Substitutions in a minibinder against a DUF4426 domain-containing protein

The target was a DUF4426 domain-containing protein.

Target sequence: MRTLILTLTAVLAMHAWQPATAEVEQSREVNGHIIYFNVLPTSALPEAMARTYGITRSDRRVLLNVAVHRTDEDTPRPVEADIDAQAVNLSAQLRRFRMQEIRESGDEMGEAIYYIGDIRISEGETLNFTVTVAPRDSEISETIEFQRTF

Starting minibinder sequence: QRRLENMSPRERAEFYLERIIAAVERFKKEREAFLEKMKKLADDDDDDDDEEAEAEELLFQWRQQPFQSGLQALLRKYLKAVAALAAEDDDDDD

Predicted starting complex, target first:
């Protein structure tokens, strides 16, 4: 039994496991929730999405995408949250995100809930992000800090 | 939750393994659905479908994150149960 279980684990990990391209932290689990956060240039945002959400596509702007899932149940599910996000560069210049909610329905995955916002950046700039997440199914909020260099 | 508290390490390992297998099957179905949608967009000779294909790719990438992290969490729980099972075998030595 133990050998079979270990063998099945290795086979499943090799067969189905698709490691995230995650040399950079893109999620954090806390208080029965997991918070996904992605930063990308707004020029990588498809033009249709940029028009829909009023985002200017540019290599000089970055988008923050945040998603919150509840994980203390048998089936993780997306939850609504209040998101407050800001970034500070190494010269102590502060930029605040205006976050907007996106809901997207999938055929097999069900509803997805995202929060997006964008700010201006300079080439080579290092930004320290502070993202405060208050899931609406909880009275506890969590602050996530991370760094990105552009 | 109450069932997990009463499970032996072997029972927990089997429980999480079953959930891992189910998650893998769901991922395969969702990837197949995504690829079918991309194929339909490619077969339509409308240039505007390039923007839609790019949007669908980004949305699929964002949807994959919860699945990949959920699978990692299941694997961690499974490995903890397997480790507990190994400790029981050591304690059973005569």
């Amino acid at each position: 039994m133990r050998t079979l279980i270990l063998t099945l684990t290795a086979v499943l990990a090799m067969h189905a496991w698709q490691p995230a391209t995650a040399e950079v932290e893109q999620s954090r689990e806390v208080n029965g929730h997991i918070i996904y956060f992605n930063v990308l240039p707004t020029s990588a945002l498809p033009e249709a999405m940029a028009r829909t959400y009023g985002i200017t596509r540019s290599d000089r702007r970055v988008l923050l995408n945040v998603a919150v899932h509840r994980t203390d149940e048998d089936t993780p599910r997306p939850v609504e949250a209040d998101i407050d996000a800001q970034a500070v560069n190494l010269s102590a210049q502060l930029r605040r995100f205006r976050m907007q909610e996106i809901r997207e329905s999938g055929d097999e995955m069900g509803e997805a809930i995202y929060y997006i916002g964008d700010i201006r950046i300079s080439e080579g700039e290092t930004l320290n992000f502070t993202v405060t997440v208050a899931p609406r199914d909880s009275e506890i909020s969590e602050t996530i800090e991370f760094q990105r260099t552009f | 939750q109450r069932r997990l508290e009463n499970m032996s390490p072997r029972e927990r390992a089997e429980f999480y393994l079953e959930r891992i297998i189910a998650a893998v099957e769901r991922f395969k179905k969702e990837r197949e659905a995504f690829l079918e949608k991309m194929k339909k967009l490619a077969d339509d000779d409308d240039d505007d479908d390039d923007e839609e294909a790019e949007a669908e790719e980004l949305l699929f990438q964002w949807r994959q994150q919860p699945f990949q992290s959920g699978l990692q969490a299941l694997l961690r729980k499974y490995l903890k149960a397997v480790a507990a099972l190994a400790a029981e075998d050591d304690d059973d030595d005569d």

Every structure and effect on binding described here was computed rather than measured, so each is at best a plausible estimate.

Candidate 1. The p.Glu14Met/p.Trp62Gln variant was predicted to bind the target less tightly than the starting sequence, which remained the working design. Binder Glu14, in the first helix, had no consistent partner on the target. Binder Trp62, in the second helix, lay against target Met49 and a strand surface formed by Leu63, Asn65, Tyr114 and Ile116. With both substitutions, the binder could no longer be placed reliably. A smaller, polar glutamine would cover that largely hydrophobic patch poorly, which made it the likelier cause, although the pair did not separate the two effects.

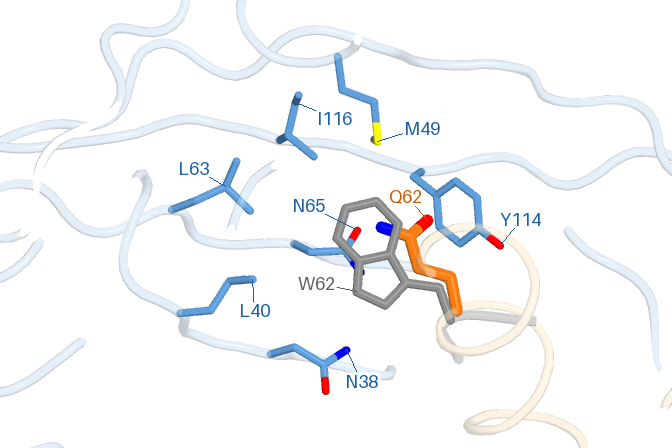
The p.Trp62Gln variant is overlaid on the earlier pose, with the old side chain gray, the new one orange, and target residues including Met49, Leu63, Tyr114 and Ile116 blue. Each close-up shows one of several predicted models, with close polar atoms joined by dashes; the description keeps to bonds found in a majority of the models.

Candidate 2. Relative to the working design, p.Arg10His weakened the predicted association with the target and was dropped. Binder Arg10, in the first helix, had only grazed target Met1, yet the histidine variant had no dependable binding position. Histidine is shorter, usually uncharged and less comfortable in a helix, so the binder's own structure may have suffered. The contacts did not explain the result.

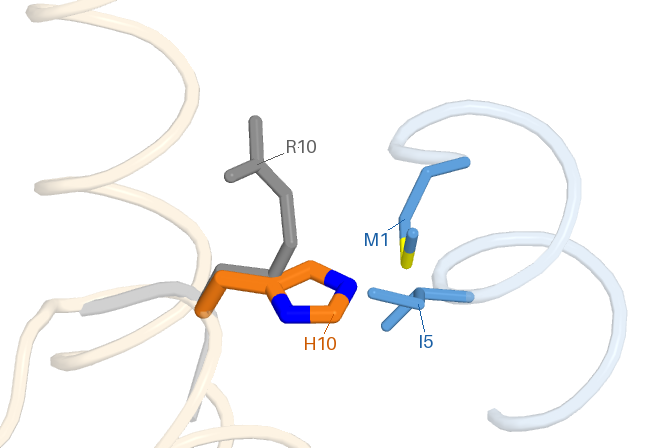
The p.Arg10His variant is overlaid on the earlier pose, with target Met1 and Ile5.

Candidate 3. Put simply, p.Trp62Leu was expected to make this binder stick to the target less tightly. Where tryptophan had covered the target patch around Met49, Leu63 and Tyr114, leucine gave no convincing bound arrangement. This time position 62 changed alone, and the replacement was still hydrophobic. The reasonable inference, consistent with the glutamine variant too, was that the patch needed the breadth of the indole ring as well as its nonpolar character. Trp62 stayed.

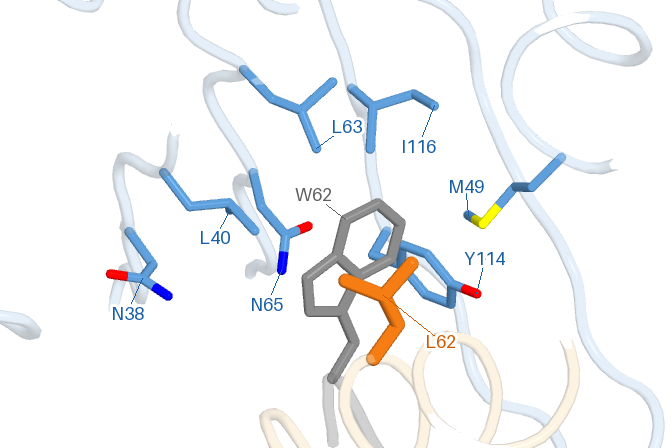
The p.Trp62Leu substitution is shown among target residues including Met49, Leu63, Asn65, Tyr114 and Ile116.

Candidate 4. A note on p.Glu30Phe/p.Leu79Val: it weakened predicted affinity for the target. Binder Glu30, in the first helix, had rested against Met109 in a target loop, while binder Leu79, in the second helix, made no lasting contact. The variant's placement was too uncertain to read new contacts from. Phenylalanine might have been awkwardly bulky beside the loop, or valine might have weakened its helix, but neither was tested alone. Both were discarded.

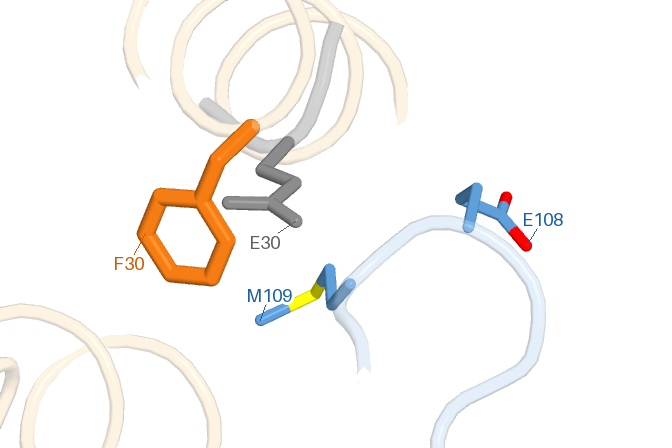
The p.Glu30Phe substitution is shown with target Glu108 and Met109.

Candidate 5. For p.Asp89Ala, the computed effect was neutral for binding. Position 89 sat near the far end of the binder's second helix, and neither side chain engaged the target steadily. Elsewhere, binder Gln65 gained a hydrogen bond to target Gln26, and binder Arg19 stopped packing against target Asp74. Removing a charge outside the interface apparently mattered little, and the working design was unchanged.

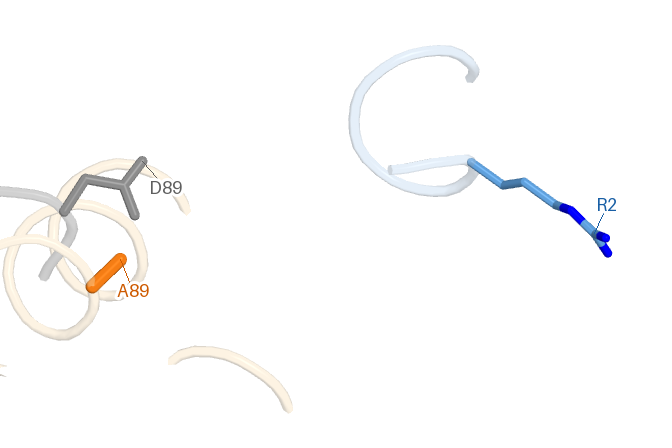
The p.Asp89Ala substitution is shown with target Arg2.

Candidate 6. The thing to know about p.Leu71Glu is that it weakened the modelled interaction with the target. Binder Leu71, in the second helix, had no regular target contact, but with glutamate there the complex lost any well-defined arrangement. No direct contact accounted for this. The leucine may have supported the binder's own packing, or occupied surroundings too nonpolar for a charge. It was retained.

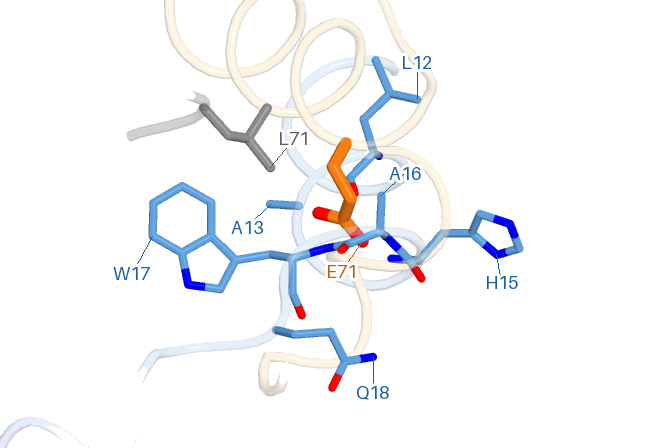
The p.Leu71Glu variant is overlaid on the earlier pose, with target residues including Leu12, Ala16 and Trp17.

Candidate 7. The p.Leu85Glu variant was predicted to bind about as well as the working design and was not adopted. Neither residue at this site, late in the second helix, held a steady target contact. The only new feature was that binder Arg10 came near the similarly charged target Arg2, at no evident cost. The same exchange had hurt at position 71, so absence from the interface was not enough to tell whether a leucine was replaceable.

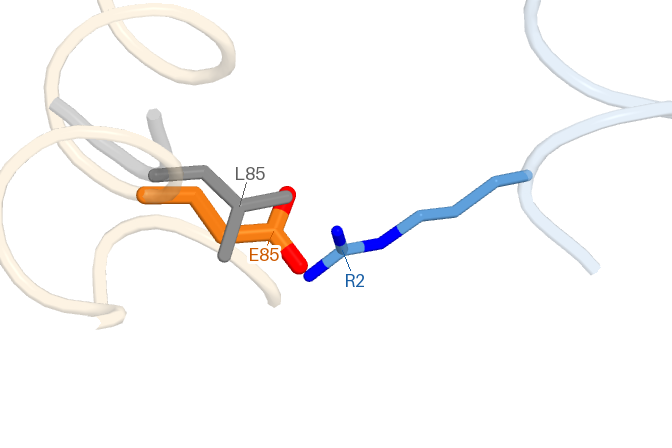
The p.Leu85Glu substitution is shown with target Arg2, with the old binder overlaid on the new pose.

Candidate 8. Relative to the working design, p.Gln72Arg greatly strengthened the predicted association, and this variant became the working design. Neither glutamine nor arginine at this second-helix position contacted the target consistently, but the binder shifted its seating. Binder Trp62 now also reached target Leu45, and binder Arg63 hydrogen-bonded to the backbone of target Met109 and leaned on Ala112. Binder Ser69 lost its packing against target Tyr36. The benefit therefore seemed indirect, and how the longer, positive side chain encouraged the shift was unclear.

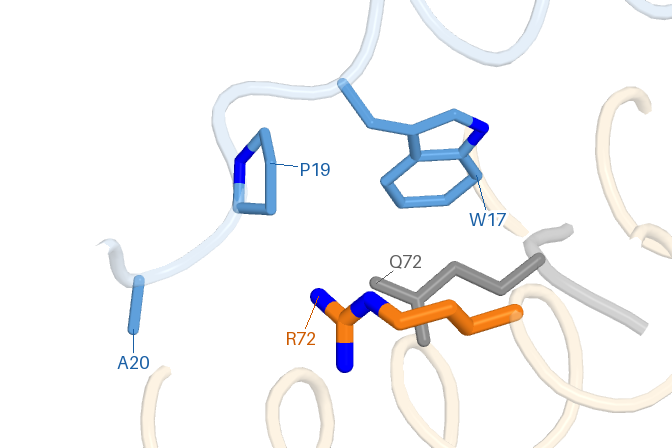
The p.Gln72Arg substitution is shown with target Trp17, Pro19 and Ala20.

Candidate 9. Put simply, p.Pro66Val was predicted to make the binder stick far more tightly, and it was carried forward. Binder Pro66 had touched the target strand residues Tyr36, Ala67 and His69, and valine kept Tyr36 and His69. Binder Arg26 and Glu51 picked up target Thr75 and Ala48 respectively, while the recent contacts with target Leu45 and Ala112 disappeared. Proline lacks the amide hydrogen needed for regular helical bonding, and this one sat a turn from Trp62. Valine plausibly steadied the second helix while still offering a compact nonpolar surface to the target's rings.

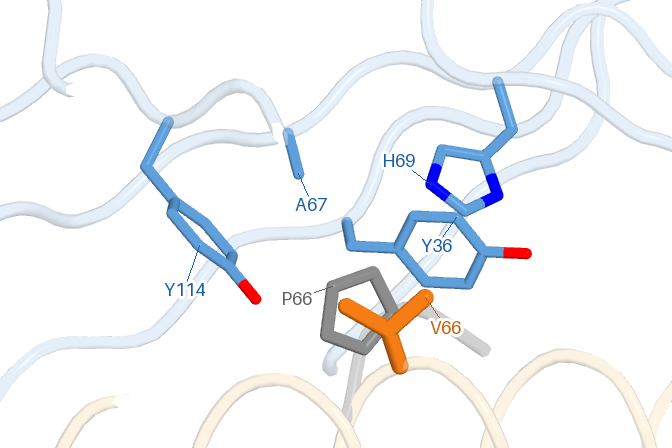
The p.Pro66Val substitution is shown with target Tyr36, Ala67, His69 and Tyr114.

Candidate 10. As for p.Leu79Glu, it left predicted affinity essentially as it was. Binder position 79 had no stable target partner before or after, and the other contacts held. Its tolerance of a charge suggested that a hydrophobic side chain was unnecessary here, although that did not settle the earlier valine result, which involved another substitution and an older design. Leu79 stayed.

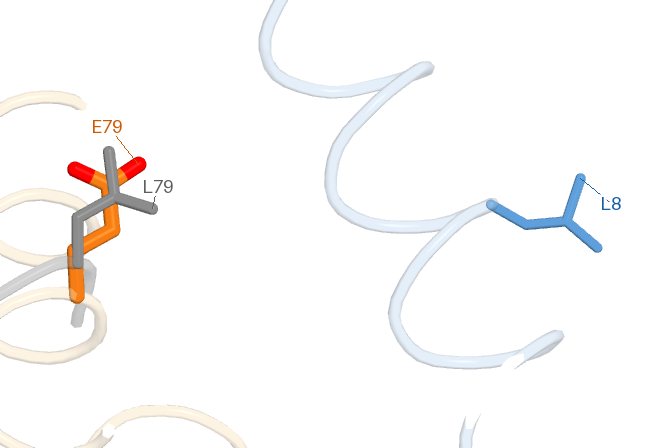
The p.Leu79Glu substitution is shown with target Leu8.

Candidate 11. The computed effect of p.Ala55Gly was strongly unfavorable for binding, and it was rejected. Binder Ala55, in the second helix, had nestled against target Met49, which glycine only brushed. Binder Arg63 also lost its hydrogen bond to the target Met109 backbone, and a new contact between binder Tyr78 and target Leu8 did not compensate. Removing the methyl group probably cost both close packing and helix stability, since glycine makes the backbone more flexible.

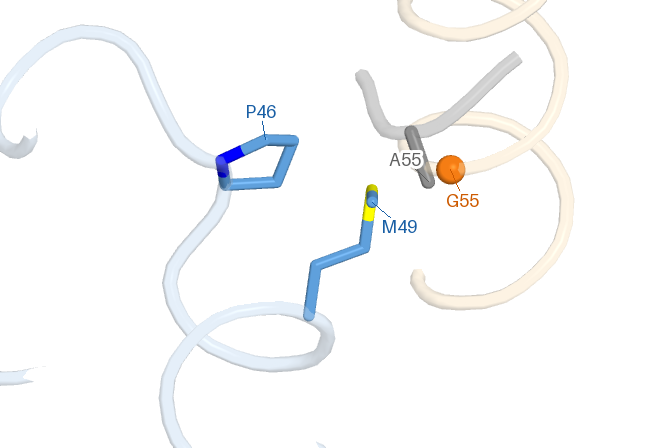
The p.Ala55Gly substitution is shown with target Pro46 and Met49.

Candidate 12. The main point about p.Gln68Glu/p.Leu79Met is that it left the modelled interaction about the same. In the second helix, binder Gln68 had skimmed target Trp17, and glutamate settled against it more fully. Binder Met79, like leucine before it, had no persistent contact. A carboxylate is not an especially good partner for an indole face, which may be why the closer approach brought no clear gain. Neither substitution was kept.

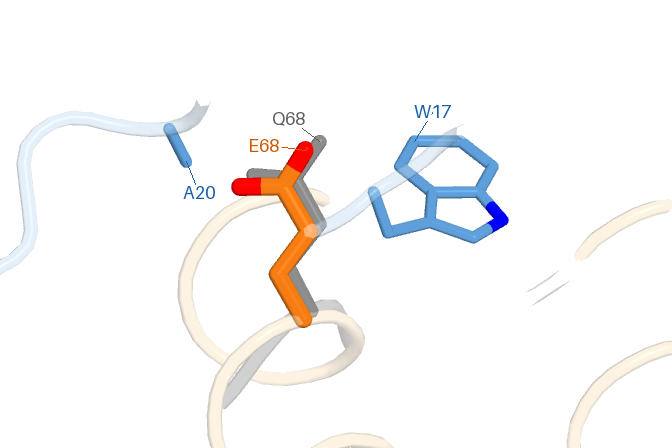
The p.Gln68Glu substitution is shown with target Trp17 and Ala20.

Candidate 13. The p.Leu17Phe variant was expected to bind about as well as the working design. Binder Leu17, in the first helix, had touched target Leu8 in the starting complex but by now had no steady partner. The larger phenylalanine reached target Leu4 and Thr7. Extra packing against this N-terminal stretch of the target apparently added little, and leucine was retained.

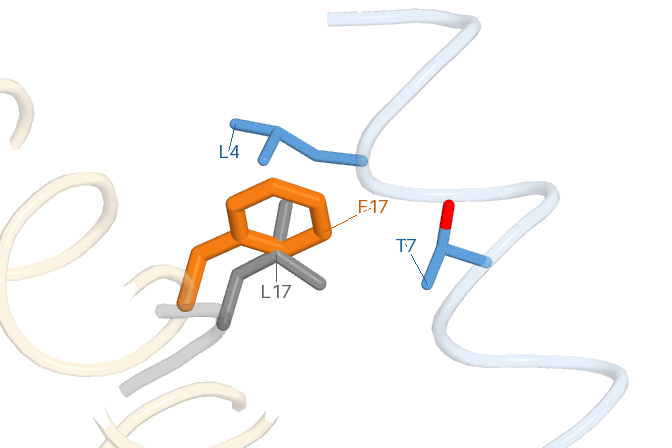
The p.Leu17Phe substitution is shown with target Leu4 and Thr7.

Candidate 14. Relative to the working design, p.Arg19Lys did not appreciably alter the predicted association. Binder Arg19, in the first helix, had hydrogen-bonded to the backbone of target Glu73 and lain against Asp74. Lysine bonded to the Asp74 backbone instead. Either long, positive side chain seemed able to serve this acidic loop, and Arg19 stayed.

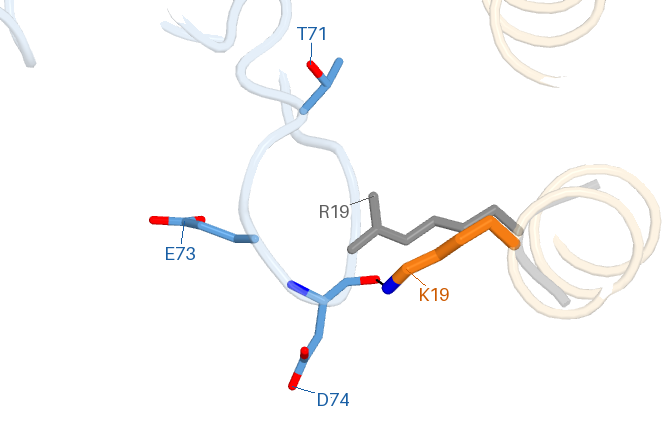
The p.Arg19Lys substitution is shown with target Thr71, Glu73 and Asp74.

Candidate 15. In plain terms, p.Leu4Val/p.Gly70Asp was predicted to make the binder stick more tightly, and both substitutions entered the working design. Binder position 4, in a loop, had no steady target contact either way. In the second helix, Gly70 had also lacked one, whereas aspartate hydrogen-bonded to target His69 and packed against His69 and Pro76. Binder Glu30 gained a hydrogen bond to the target Gly110 backbone, and binder Trp62 regained target Leu45. Binder Arg63 traded its bond to the target backbone at Met109 for one at Glu104. The new contacts and the removal of a helical glycine made Asp70 the likelier contributor, but it was never tested separately.

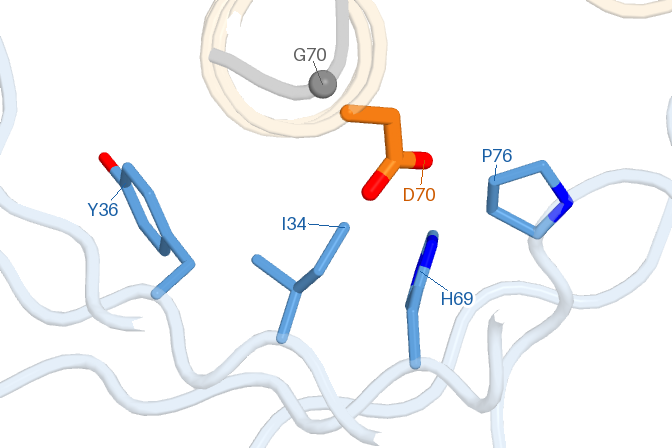
The p.Gly70Asp substitution is shown with target Ile34, Tyr36, His69 and Pro76.

Candidate 16. A note on p.Gln68Arg: it left predicted affinity roughly unchanged and was not kept. Binder Gln68 had made only glancing contact with target Trp17, and arginine found no regular partner. Together with the earlier glutamate variant, this suggested that position 68 was fairly indifferent to charge.

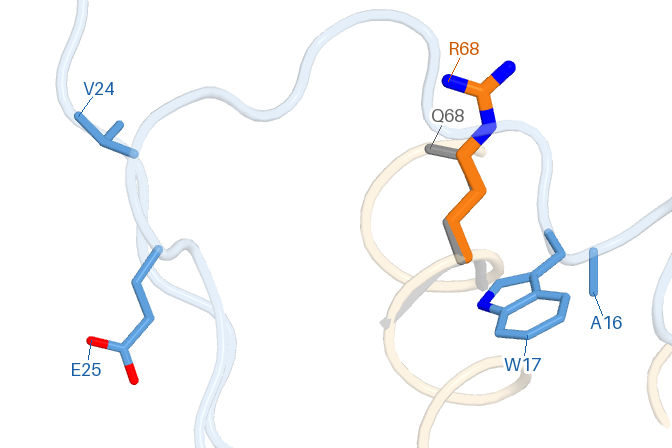
The p.Gln68Arg substitution is shown with target Ala16, Trp17, Val24 and Glu25.

The best design overall was candidate 15, carrying p.Leu4Val/p.Pro66Val/p.Gly70Asp/p.Gln72Arg. It was predicted to bind far better than the starting design, and its interface was modelled with confidence.

Final sequence: QRRVENMSPRERAEFYLERIIAAVERFKKEREAFLEKMKKLADDDDDDDDEEAEAEELLFQWRQQVFQSDLRALLRKYLKAVAALAAEDDDDDD

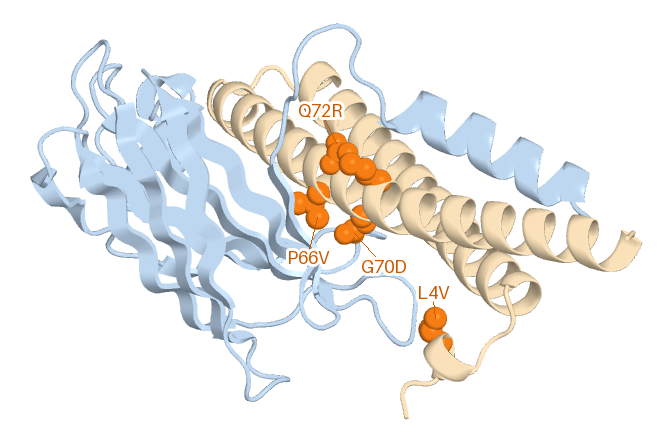
The whole final complex is shown with the target pale blue, the binder pale orange, and the side chains that differ from the start as orange spheres.

For this target, the predictions favored an interface carried mainly by the binder's second helix. Its center was the broad aromatic Trp62, covering target Leu45, Met49, Leu63, Asn65, Tyr114 and Ile116, with binder Ala55, Leu58 and Leu59 adding nonpolar packing around Met49. Further along, they favored a compact valine at 66 against target Tyr36 and His69, and an aspartate at 70 bonding to His69, though the latter was assessed only alongside Val4. Arginine was preferred at 72 and rested on target Trp17 in the final model, but its benefit had appeared before that contact did.

Around this core, positive binder side chains met acidic target regions: arginine or lysine at 19 by Glu73 and Asp74, Arg63 at Glu104, and Arg76 and Lys77 at Glu29. Of those positions, only 19 was varied. The predictions argued against shrinking Trp62, placing glycine at 55 or proline at 66, and introducing glutamate at 71 or histidine at 10. They offered little reward for extra bulk at 17 or altered charge at 68, 79, 85 and 89.